Side-chain replacements in a nanobody against a DUF2147 protein

The target was a DUF2147 domain-containing protein from Alphaproteobacteria.

Target sequence: MRTRVLALIAGLLAAMTPPAAKARGLEGFWRMDDPLEGMQAVLEVYTCRGESTLCGKIAAVVGPNIDRRDYLNNELLRGLKAQRDGTYKGKLKMPVGRLPALNAVVEKRGQNSIHFQACFFGQCRSGTMSRLQ

Starting nanobody, numbered sequentially: QVQLVESGGGLVQAGGSLRLSCAASGYLSDDRIVGWFRQAPGKEREGVAAMLLKGGITLYADSVKGRFTISRDKGKNTVYLQMDSLKPEDTATYYCAAGRNNFSESSIDQWGQGTQVTVSS

Computed backbone of the complex, before any changes:
Amino acid sequence: MRTRVLALIAGLLAAMTPPAAKARGLEGFWRMDDPLEGMQAVLEVYTCRGESTLCGKIAAVVGPNIDRRDYLNNELLRGLKAQRDGTYKGKLKMPVGRLPALNAVVEKRGQNSIHFQACFFGQCRSGTMSRLQ
Amino acid sequence: QVQLVESGGGLVQAGGSLRLSCAASGYLSDDRIVGWFRQAPGKEREGVAAMLLKGGITLYADSVKGRFTISRDKGKNTVYLQMDSLKPEDTATYYCAAGRNNFSESSIDQWGQGTQVTVSS
Repeated sequence: MRTRVLALIAGLLAAMTPPAAKARGLEGFWRMDDPLEGMQAVLEVYTCRGESTLCGKIAAVVGPNIDRRDYLNNELLRGLKAQRDGTYKGKLKMPVGRLPALNAVVEKRGQNSIHFQACFFGQCRSGTMSRLQ
Repeated sequence: QVQLVESGGGLVQAGGSLRLSCAASGYLSDDRIVGWFRQAPGKEREGVAAMLLKGGITLYADSVKGRFTISRDKGKNTVYLQMDSLKPEDTATYYCAAGRNNFSESSIDQWGQGTQVTVSS
């Protein structure tokens, strides 16, 4: 019984690393599912300049309370690197410049949805996004 | 350089509809964001609806979501704002606007002259 369990675990590990799985699943346009203060935002995910990791910026926003300085040239996500377990890890940079960049984890939930989380000293932001392109 | 010309404004009773048009005089590349701002007397100009032309991605202010629809006729190089279920608080001058990376007032590089929409009760 124990020997069969060990063999199954080894087989599952080998089967969970197929070469066809690509990190390109995050590139494109994503909409935040839970808008903040009436703001709707589109995140664009792309390959960082000069790197093999992924970056993300606010590509479009509309809302009555938009602080335009907070959204201009705001590359929120940097250095997203695909992990063997299918998550992406990188940095989330808050638009208010006092805090350091947070460690972010991004997880695909199917082809058209992602979940993200970033924490700093017990304060976490998390949410989902839906693929637009 | 692209020029934007609005049309379709006017006077309408509450609950009515109008369709605004924004004709562009030059090519609008896919990296452009085109949409609409409005300004009521005594208020700041606010974003209403926008389209990122790549992928046809649309965004709306909460105050108009479900009532207004932005659309594009690529062949006519024209962006439309269909305004349904109009309320007196929608009364404003409506401006077509185009930006490149973000659709915020400071990122807009081309403005139309504006068209008046007046919604009477």

All structures and outcomes here were predicted by computation, and none was checked by experiment.

1. The predicted effect of K54Y with F103G on binding was negative. In the starting nanobody, K54 in CDR2 rested against target F29, and F103 in CDR3 grazed target V61 and V62. The candidate could not be placed reliably on the target, and neither replacement could be blamed alone. The starting design remained the current lead.

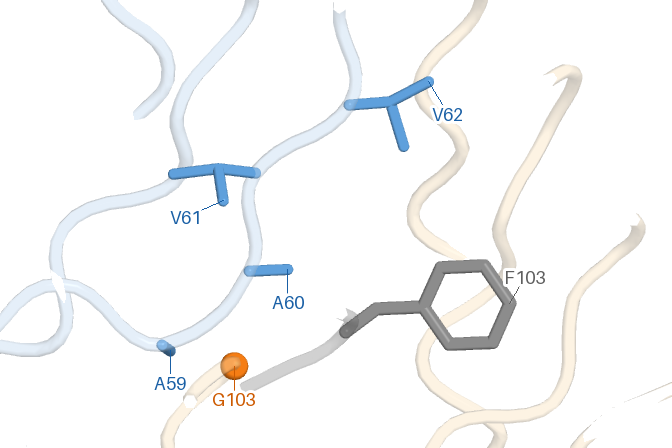
F103G overlaid on the earlier pose near target A59, A60, V61 and V62, with the old side chain gray, the new one orange and target residues blue. Here and below, any dashes link polar atoms that lie close in one sampled model; the text follows the consensus of the predictions, so the two can differ.

2. N102H with S104N rendered the binder neither more nor less potent in the prediction. In CDR3, N102 had hydrogen-bonded to the backbone of target Y71, whereas H102 lay against target I58, Y71 and N74 and hydrogen-bonded to N74. Position 104 made only glancing contact either way. Binder G47 gained a backbone hydrogen bond to target G63, but binder K54 left target F29, so gains and losses may have cancelled. Neither replacement was kept.

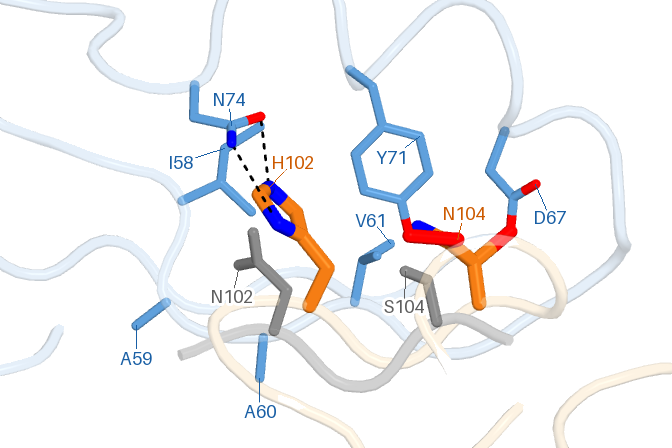
N102H and S104N beside target I58, V61, Y71 and N74.

3. L52M with N101L appeared to leave predicted affinity lower. L52 in CDR2 had leaned on target F29, while N101 in CDR3 skimmed target I58, A59 and A60. No dependable pose emerged to explain the decline, and both replacements were dropped.

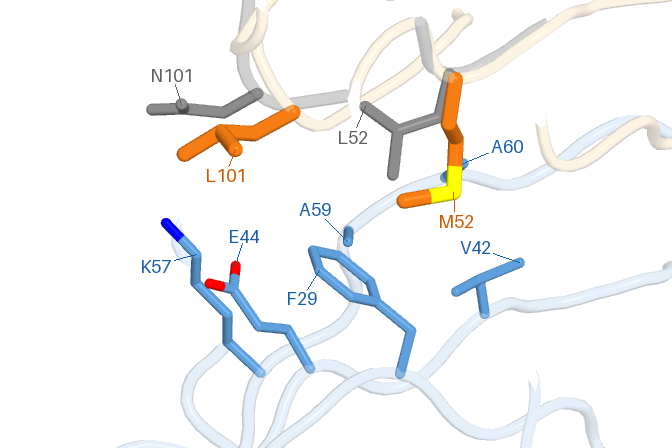
N101L and L52M overlaid on the earlier pose near target F29, V42, K57, A59 and A60.

4. With L59Y and S107D, computed binding stayed about level. L59 in CDR2 had sat among target Q40, V42, A60 and V62, but Y59 met target G38 and P64 in a different pose, perhaps because the ring did not fit the leucine's site. Position 107 in CDR3 had no lasting target contact before or after. The current lead was unchanged.

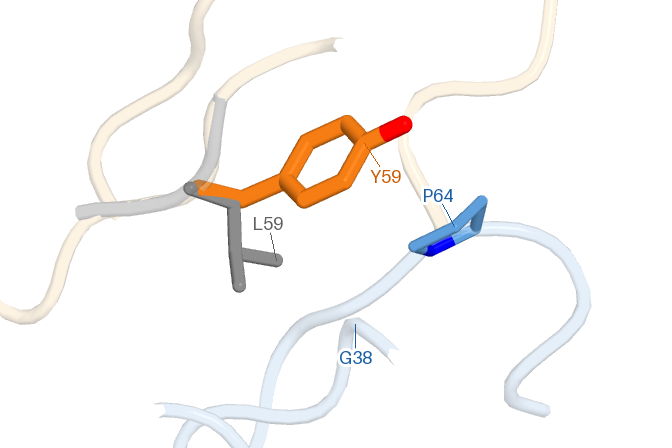
L59Y near target G38 and P64, with the old binder overlaid on the new pose.

5. The effect of L52I with K54R on modelled binding was positive. Both CDR2 positions stayed against target F29, while I52 also reached target V42 and R54 formed a salt bridge with target E44. Isoleucine's branching may have suited this hydrophobic patch, and arginine's reach the neighbouring carboxylate, though their contributions were not separated. Elsewhere, binder G47 gained a backbone hydrogen bond to target G63, and binder I33 lost touch with target A60. This candidate became the current lead.

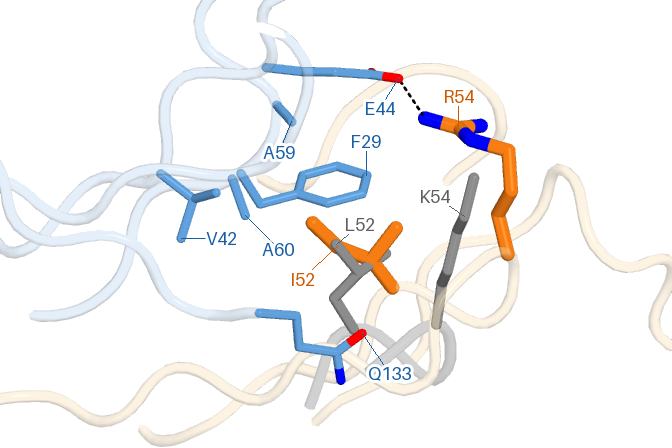
L52I and K54R beside target F29, V42 and E44.

6. S104D made the nanobody a far weaker predicted binder. In the current lead, S104 hydrogen-bonded to target D67 and lay against target L72. Aspartate would have put a negative charge beside D67 in place of a hydrogen-bond donor, a plausible reason why no reliable pose was found. The serine stayed.

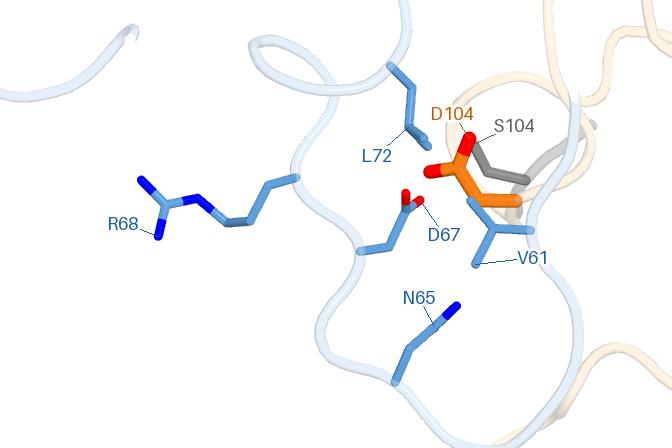
S104D overlaid on the earlier pose near target D67, R68 and L72.

7. F103Y seemed to leave computed affinity much lower. In the current lead, F103 paired its backbone with target A59 and V61 and nestled against A60 and V62 on the same strand. Tyrosine added only a hydroxyl, which may have lacked room or a polar partner, but without a trustworthy pose the cause remained uncertain. The candidate was set aside.

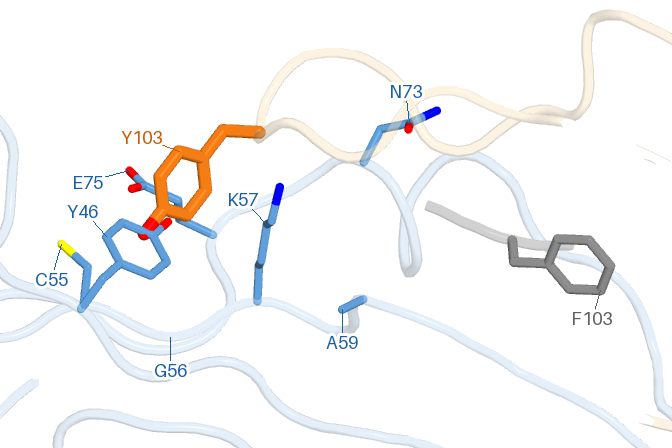
F103Y overlaid on the earlier pose near target Y46, K57, A59, N73 and E75.

8. With I52W and S104M, predicted binding fell sharply, and the candidate found no convincing placement. Tryptophan may have been too bulky for the space that I52 filled beside target F29 and V42, and methionine could not have reproduced the serine's hydrogen bond to target D67. Either could have accounted for the loss, and neither was carried forward.

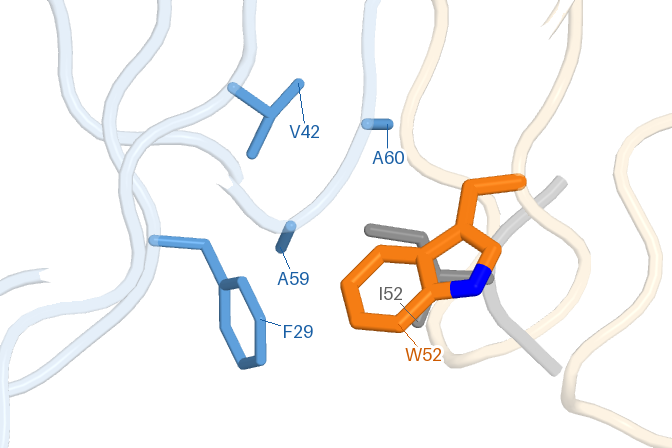
I52W beside target F29, V42, A59 and A60.

9. The computed effect of R54W with E105Y on binding was strongly negative. R54 had combined contact with target F29 and a salt bridge to target E44, while E105 in CDR3 only brushed target D67. Losing the positive charge was a likely cause, although the replacements came together and the new pose was unresolved. The current lead stood.

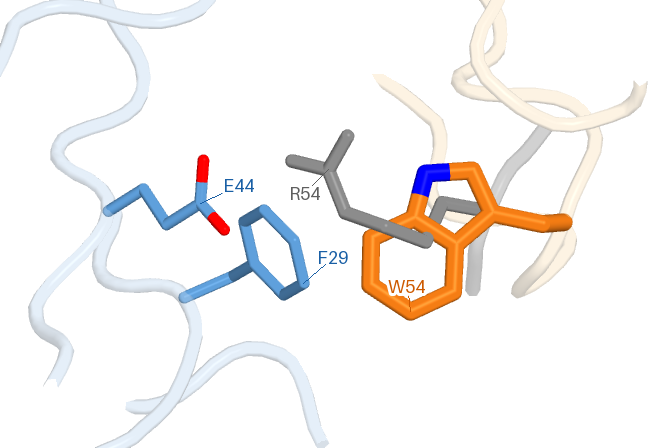
R54W overlaid on the earlier pose near target F29 and E44.

10. R54V alone rendered the binder far less potent in the model, again without a dependable pose. Short, uncharged valine could not have paired with target E44 and may have fallen short of target F29. This suggested that a long, positive side chain mattered here, and arginine was retained.

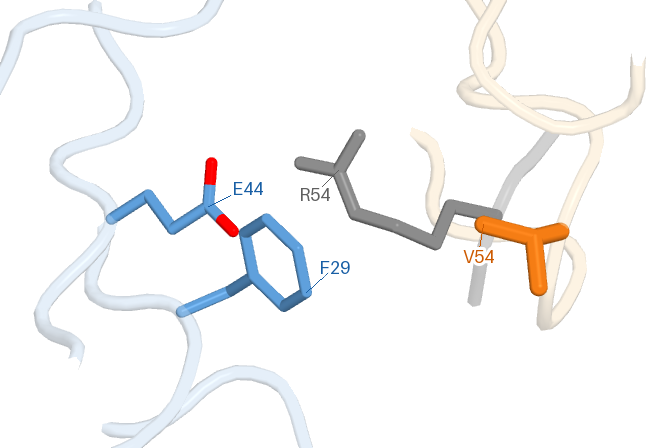
R54V overlaid on the earlier pose near target F29 and E44.

11. N102F appeared to leave predicted affinity much higher. In the current lead, N102 touched target A59 and L72 and hydrogen-bonded to the L72 backbone. F102 instead paired its backbone with target A59 and V61 and lay on A60 and V62, the role previously held by binder F103. A hydrophobic ring probably suited this nonpolar strand and helped CDR3 settle differently. Binder E44, in the framework, also gained a salt bridge to target R68, and binder N101 a hydrogen bond to target K57. The candidate became the current lead.

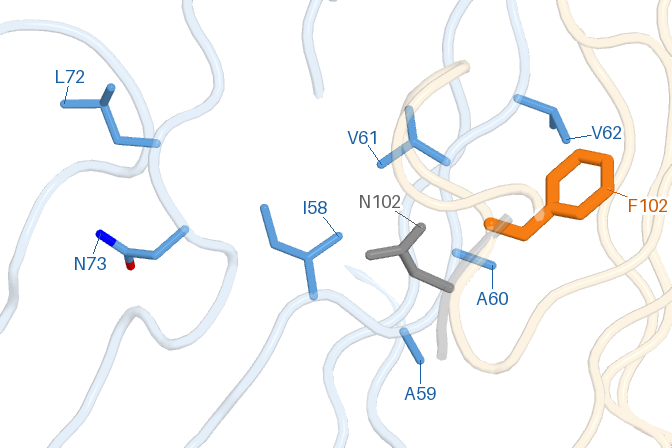
N102F beside target A59, A60, V61, V62 and L72.

12. With L59M, modelled binding dropped steeply. L59 had been seated among target Q40, V42, A60, V61 and V62, and the methionine candidate could not be positioned with confidence. Methionine is also hydrophobic but is longer and more flexible, so this site seemed to depend on shape. Leucine stayed.

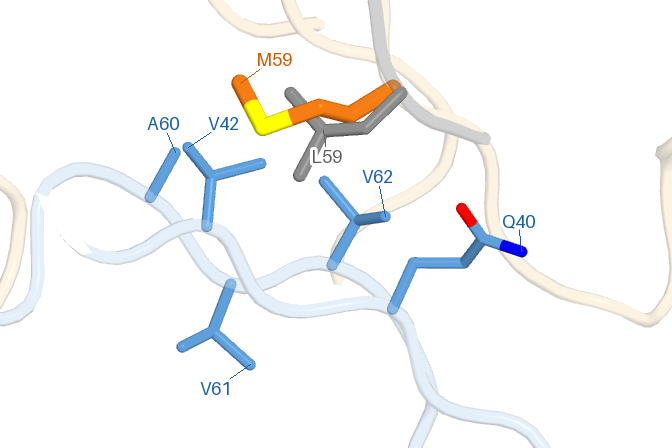
L59M overlaid on the earlier pose near target Q40, V42, A60, V61 and V62.

13. The effect of F102S on predicted binding was strongly negative. S102 lost the backbone pairing with target A59 and V61 and merely grazed target I58, A59 and L72. Binder F103 picked up a backbone bond to target V61, but the links from binder E44 to target R68 and from binder N101 to target K57 disappeared. Since serine has the same backbone groups, the ring had probably held the loop in position. The replacement was rejected.

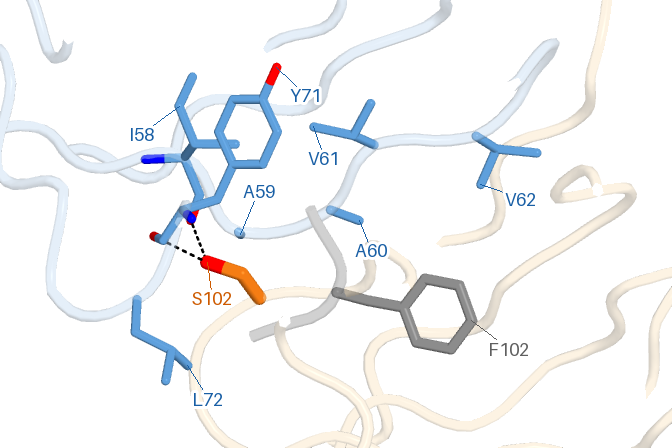
F102S beside target I58, A59, V61 and L72.

14. L59F with F102E made the nanobody much less potent by prediction, and no credible pose remained. Phenylalanine may have crowded the leucine's site around target V42 and V62, while glutamate put a charge where F102 had met the nonpolar strand. Their effects could not be separated, and the current lead was kept.

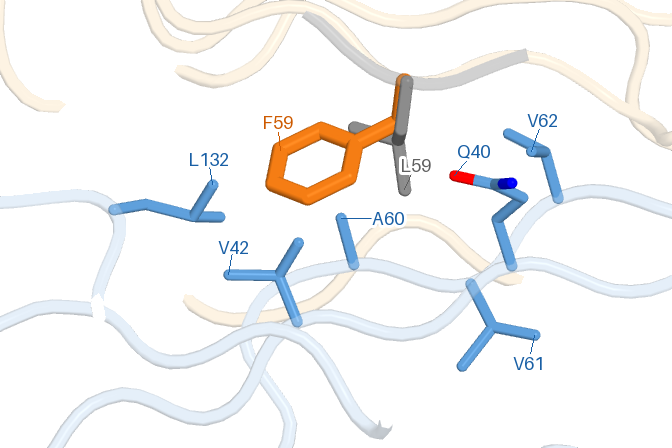
L59F overlaid on the earlier pose near target Q40, V42, A60, V62 and L132.

15. I33V with E105R seemed to leave computed affinity higher. In CDR1, the smaller V33 only brushed target A59 and A60, where I33 had made firmer contact. E105 had had no consistent partner, but R105 formed a salt bridge with target D67 and a backbone hydrogen bond with target R69. Binder R45 also engaged target I66 and D67, while binder N101 lost its bond to target K57. The charge reversal looked the likelier source of the gain, though it was not tested alone. Both replacements were kept.

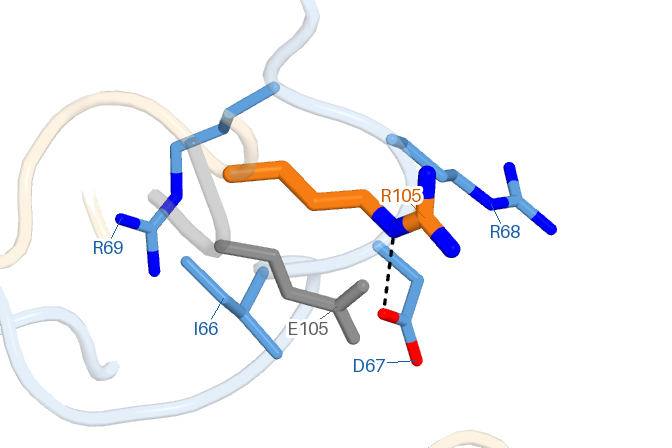
E105R beside target I66, D67, R68 and R69.

The best design carried I33V, L52I, K54R, N102F and E105R. Its interface was modelled with confidence, and it was predicted to bind far better than the starting nanobody.

Final sequence: QVQLVESGGGLVQAGGSLRLSCAASGYLSDDRVVGWFRQAPGKEREGVAAMILRGGITLYADSVKGRFTISRDKGKNTVYLQMDSLKPEDTATYYCAAGRNFFSRSSIDQWGQGTQVTVSS

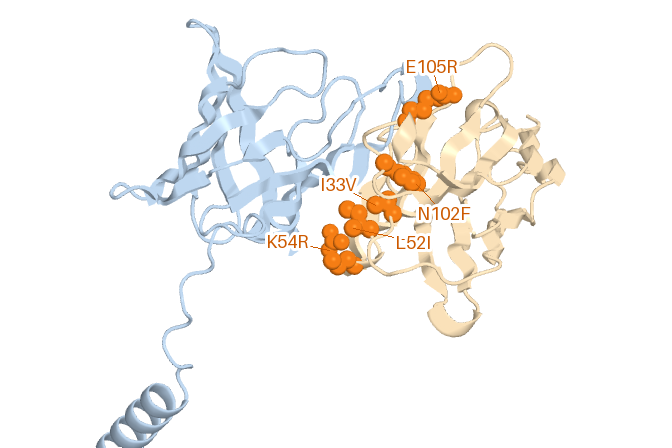
The whole final complex, with the target pale blue, the binder pale orange and side chains that differ from the start as orange spheres.

The predictions favored well-fitted hydrophobic side chains on the target's strands: binder I52 and I57 against target F29 and V42, and binder L59 against target V42, A60, V61 and V62. The clearest single gain came from phenylalanine at binder position 102, whose backbone paired with target A59 and V61. Next to it, binder F103 lay among target I58, V61, Y71, N74, L76 and P95.

Around this core, the predictions favored complementary charges: binder R54 with target E44, binder R45 and R105 with target D67, and binder E44 with target R68. The framework also supplied F37 against target I66 and a backbone bond from G47 to target G63.

On the binder, the predictions argued against valine at 54, serine at 102 and aspartate at 104, and even against the conservative L59M and F103Y. Bulky aromatics at 52 or 54 also fared poorly, although they were tried only alongside other replacements.